The target was a SUEL-type lectin domain-containing protein from Nothobranchius.

Target sequence: MASGLLFLLLLGIGGNMFSEAVSPIDHLIVCEDSMAELKCPQDQGIHVYYAVYGRHDTTTCSFGRPPSQLQNVTCFSFTKLITKNCNGKYNCRITASNSEFGDPCVGTYKYLDVAYSCMYPL

Starting nanobody, numbered sequentially: QLQLVETGGGLVKPGGSLRLSCVVSGFTILLYWTAWVRQAPGKELEWVSSILGLMDLIYYEDSVKGRFTISTDNAKNTLYLQMSSLKPEDTAVYYCARARWRSGRRQYEHWGQGTQVTVSS

All structures and outcomes here were computed from models of the interface, not measured.

## Variant 1: F27N

F27N, in CDR1, was computed to be strongly unfavorable relative to the starting design. F27 had rested against target D57, whereas the variant could not be placed reliably on the target. A small polar amide may have been a poor replacement for the nonpolar bulk of the ring.

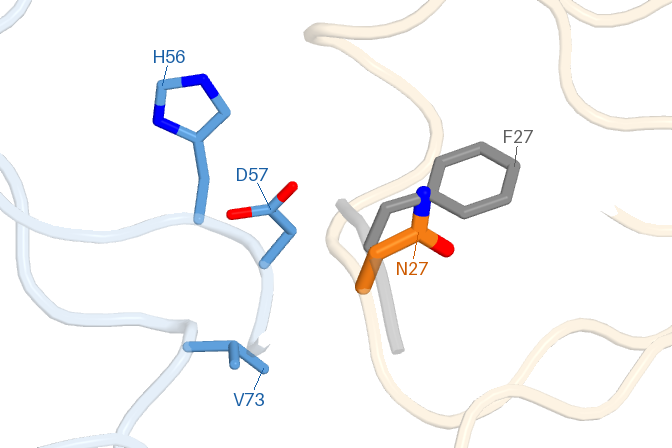
F27N with target H56, D57 and V73; close-ups show the old side chain in gray, the new one in orange and target residues in blue. Dashes in these pictures mark polar contacts in a single prediction; the description keeps to bonds found in a majority of the models.

## Variant 2: S103Y

S103Y, in CDR3, was predicted to be neutral and was not kept. The binder shifted, but neither serine nor tyrosine made a lasting contact with the target, which may explain why the added ring gained nothing.

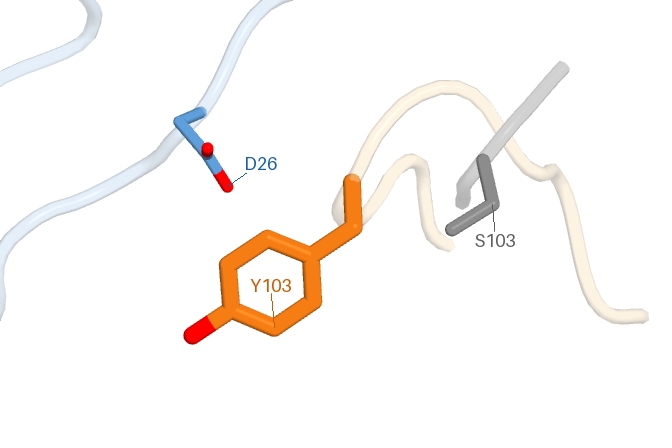
S103Y near target D26, with the old binder overlaid on the new pose.

## Variant 3: L52I/E109V

L52I/E109V was heavily disfavored by the calculation. L52 in CDR2 had only grazed target I25, and E109 in CDR3 had no stable partner, yet the variant had no dependable binding mode. The old contacts did not explain so large a loss.

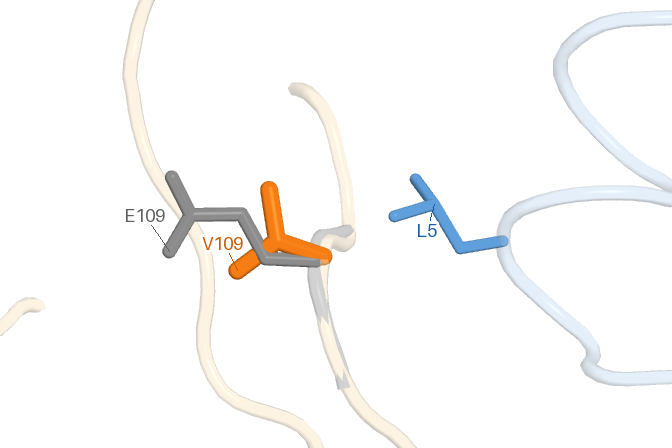
E109V near target L5, with the variant overlaid on the earlier pose.

## Variant 4: L31Y/H110T

With L31Y/H110T, predicted binding was greatly reduced. L31 in CDR1 had nestled against target H56, F76 and F78, while H110 in CDR3 only brushed target T59. No reliable complex emerged. Tyrosine may have been too large for that aromatic patch, although its effect was not isolated.

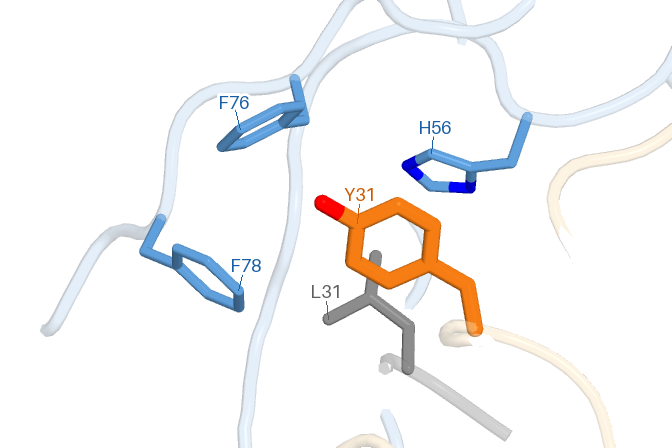
L31Y with target H56, F76 and F78.

## Variant 5: F27M/T28V

F27M/T28V, in CDR1, was computed to be favorable and became the running best. M27 still lay against target D57, suggesting that a flexible nonpolar chain could stand in for the ring. V28 kept the main-chain hydrogen bond to target H56 and now also packed against it, giving up threonine's hydrogen bond to the target V73 backbone and its contact with F76.

As the pose shifted, binder L31 left target F78 and binder W101 left target E20. Nonpolar packing on H56 may have outweighed these losses, but neither substitution could be credited alone.

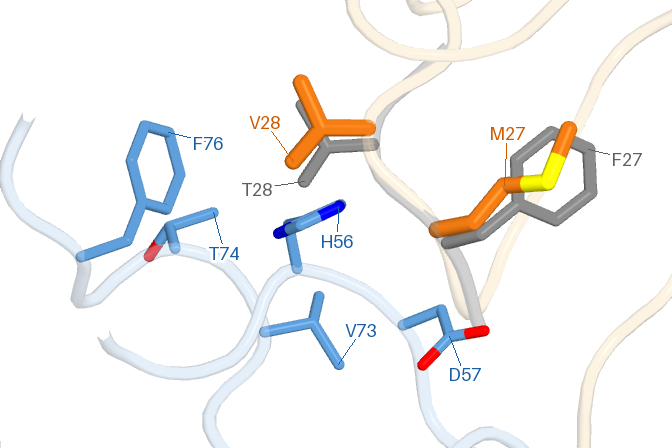
F27M/T28V with target H56, D57, V73, T74 and F76.

## Variant 6: L31K/S50P

L31K/S50P was far inferior to the running best by the score. L31 had contacted target H56 and F76, S50 in CDR2 had no regular contact, and the variant's placement was uncertain. A charge against the target's rings could have been costly, as could a proline distorting the binder's backbone.

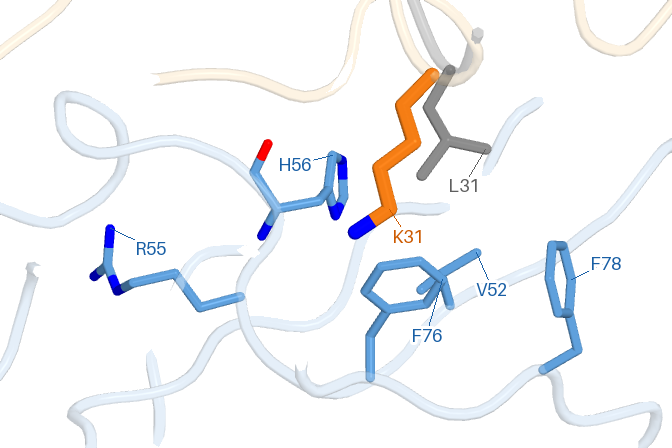
L31K with target H56, F76 and F78, the variant overlaid on the earlier pose.

## Variant 7: M55W/W101S

M55W/W101S was predicted to be highly deleterious. M55 in CDR2 had lain against target I25, Y49 and Y50. W101 in CDR3 had covered target V22 and P24 and hydrogen-bonded to the S23 backbone. No trustworthy pose remained, perhaps because of crowding at position 55, lost ring packing at 101, or both.

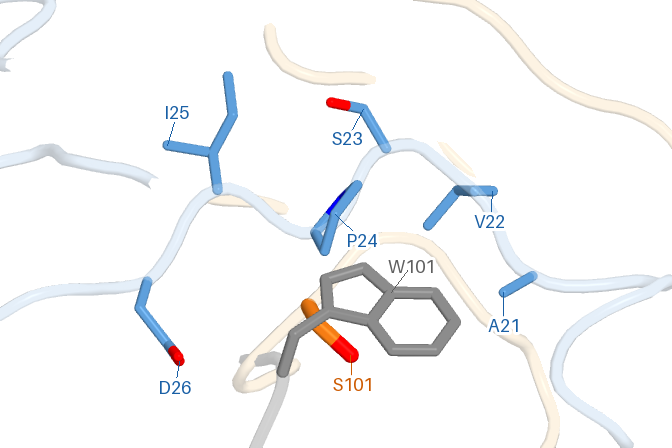
W101S with target A21 through D26, the variant overlaid on the earlier pose.

## Variant 8: R98N/H110I

R98N/H110I, in CDR3, was disfavored by the calculation. The short, neutral N98 lost arginine's salt bridge to target D57, and I110 met target L8 where histidine had met T59. In the shifted pose, binder V28 and L31 reached target V73 and F78, respectively, and binder R106 hydrogen-bonded to the target I25 backbone. These gains apparently did not make up for the lost charge pairing and T59 contact.

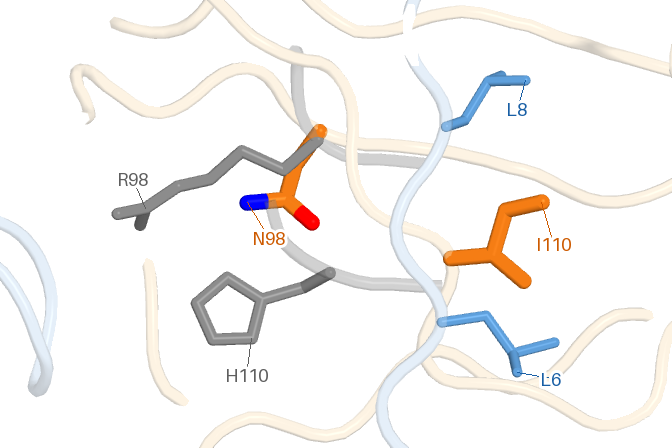
R98N/H110I with target L6 and L8, the old binder overlaid on the new pose.

## Variant 9: W33M/W101G

W33M/W101G sharply reduced predicted binding. In CDR1, M33 lost tryptophan's contact with target S23. G101 merely skimmed target I25, where W101 had engaged V22, S23 and P24. The binder moved and its L31 regained target F78, but this probably could not replace the broad surfaces of the indole rings.

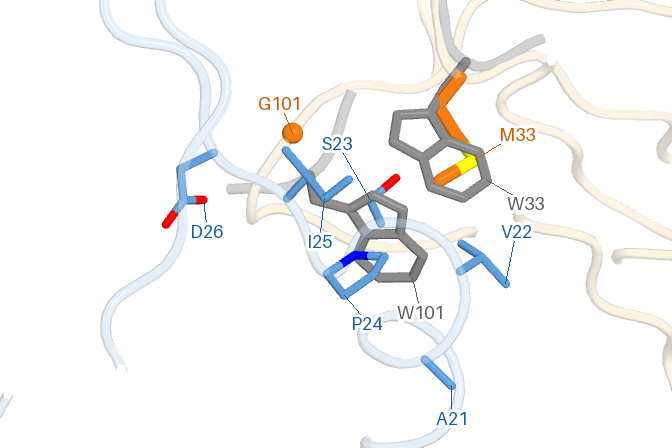
W33M/W101G with target A21 through D26.

## Variant 10: G104V/R106K

G104V/R106K, in CDR3, was superior by the score and was carried forward. R106 had touched target N16, but neither new residue contacted the target consistently. The pose changed, bringing binder W101 against target H27. The benefit therefore seemed indirect, possibly because valine restricted a loop that glycine had left flexible.

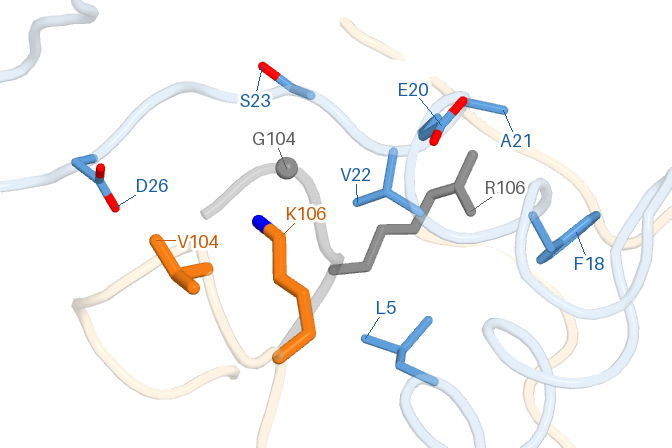
G104V/R106K with target residues including F18, E20, V22 and D26.

## Variant 11: V28T/S103H

V28T/S103H was computed to be very unfavorable. T28 recovered its hydrogen bond to the target V73 backbone and its contact with F76, and it kept the main-chain bond to target H56 but no longer packed there. H103, like serine, had no steady partner. Binder W101 moved from target H27 to P24, and binder framework residue L2 lost target T59. The result fitted a preference for valine at 28, although H103 could also have redirected CDR3.

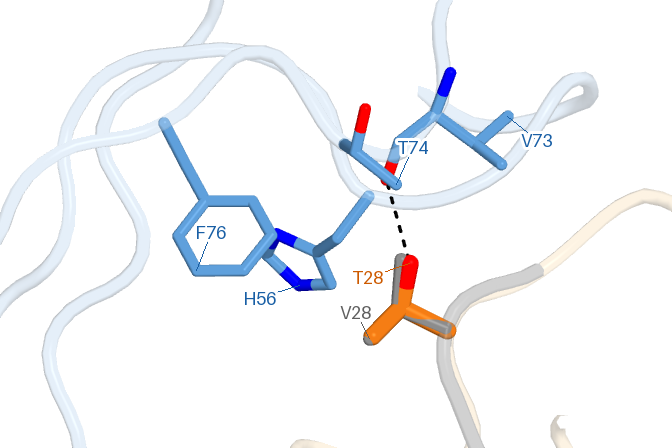
V28T with target H56, V73, T74 and F76, the old binder overlaid on the new pose.

## Variant 12: M55I

M55I was predicted to be deleterious. In a shifted pose, isoleucine kept target Y49 and Y50 but lost I25. Methionine's longer, unbranched chain seemed better able to span this hydrophobic surface.

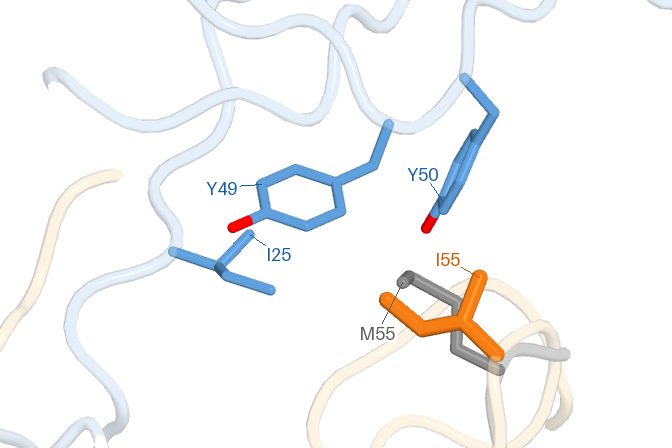
M55I with target I25, Y49 and Y50.

## Variant 13: V28H/L31V

V28H/L31V was strongly disfavored by the calculation. V28 and L31 had both leaned on target H56, with L31 also reaching F76, and the variant could not be positioned with confidence. Histidine may have been too bulky or polar at 28, or valine too short at 31.

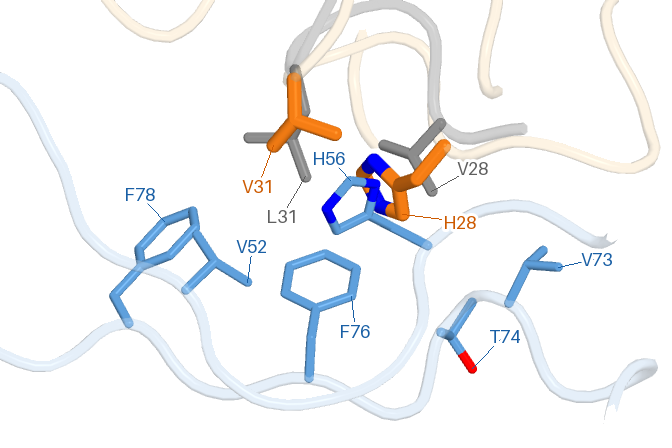
V28H/L31V with target residues including H56, V73, F76 and F78.

## Variant 14: Y32R

Y32R, in CDR1, improved predicted binding and joined the running best. Y32 had packed against and hydrogen-bonded to target H56 and D57. R32 replaced these contacts with a salt bridge to D57, which binder R98 also engaged, and the adjusted pose brought binder V28 onto target V73. A positive charge appeared to suit this acidic site better than a neutral phenol.

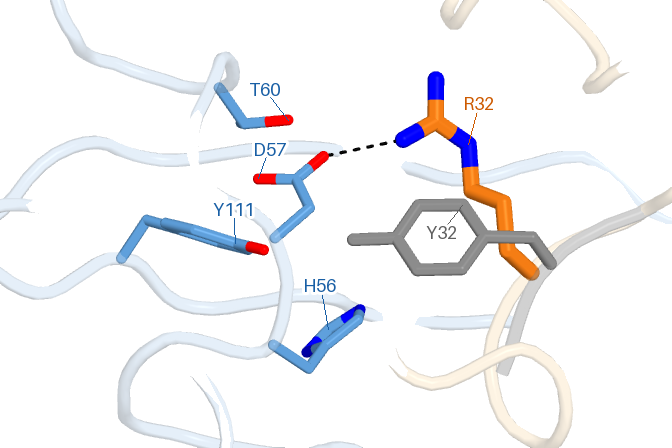
Y32R with target H56, D57, T60 and Y111.

## Variant 15: M55L/W101G

M55L/W101G was inferior by the score. Like isoleucine, L55 held target Y49 and Y50 but missed I25. G101 lost tryptophan's packing against target H27, I29 and T60, along with its hydrogen bond to T60.

As the binder moved, its V28 left target V73, its L31 made a backbone hydrogen bond to target Y50, and its R32 met target H56 and hydrogen-bonded to T60. The new contacts apparently did not offset the lost nonpolar packing.

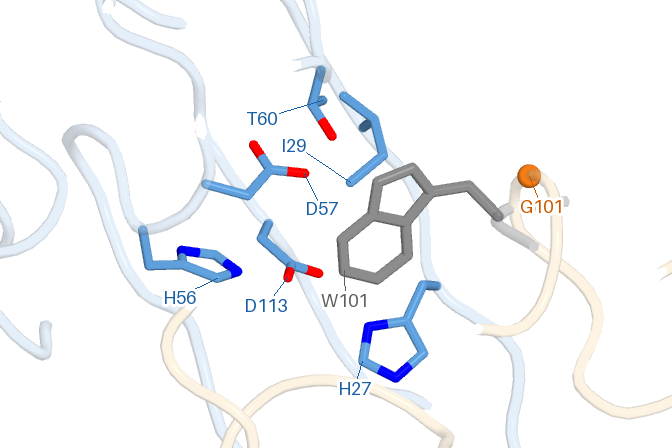
W101G with target H27, I29, H56, D57, T60 and D113.

## Variant 16: V104G

The reversion V104G was computed to be unfavorable, so valine stayed. Neither residue had a persistent target contact, yet the pose changed. Binder W101 lost target H27 and I29, and binder V28 lost target V73, while binder R32 gained a hydrogen bond to target T60 and binder L52 reached target I25. This single substitution isolated a contribution from V104, plausibly through shaping the loop that presented W101.

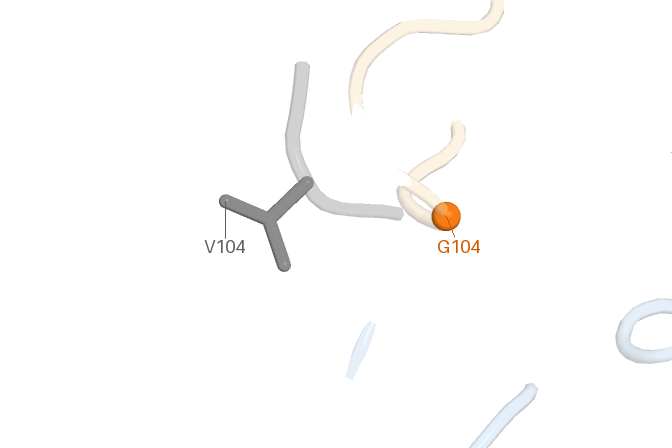
V104G, with the old binder overlaid on the new pose and no target residue near enough to draw.

## Final design and what the predictions favored

The overall best design carried F27M/T28V/Y32R/G104V/R106K. It was far superior to the start by the score, and its interface was modelled with confidence.

Final sequence: QLQLVETGGGLVKPGGSLRLSCVVSGMVILLRWTAWVRQAPGKELEWVSSILGLMDLIYYEDSVKGRFTISTDNAKNTLYLQMSSLKPEDTAVYYCARARWRSVRKQYEHWGQGTQVTVSS

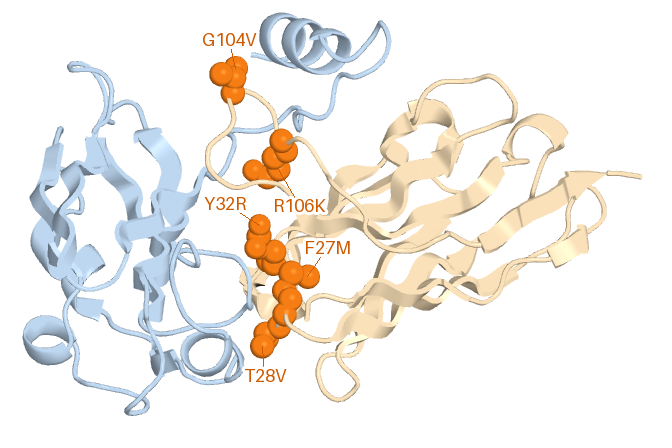
The final complex, with the target in pale blue, the binder in pale orange and side chains that differ from the start as orange spheres.

The predictions favored a binder anchored on the target loop from H56 to T60. Arginines at binder positions 32 and 98 paired with target D57, M27 packed against it, and the backbones of G26 and V28 hydrogen-bonded to target T58 and H56, respectively.

Around that anchor, the calculation favored nonpolar side chains of the right shape: valine at 28 for target H56 and V73, leucine at 31 for target H56, F76 and F78, and methionine at 55 for target I25, Y49 and Y50. Binder L54 and L57 added nearby packing but were never varied. In CDR3, it favored tryptophan at 101 against target H27, I29 and T60, with indirect support from valine at 104.

The predictions argued against asparagine at 27, branched replacements for methionine at 55, and glycine at 104. They also argued against replacing L31, removing the charge at 98 or shrinking W101, although those changes were seen only alongside other substitutions.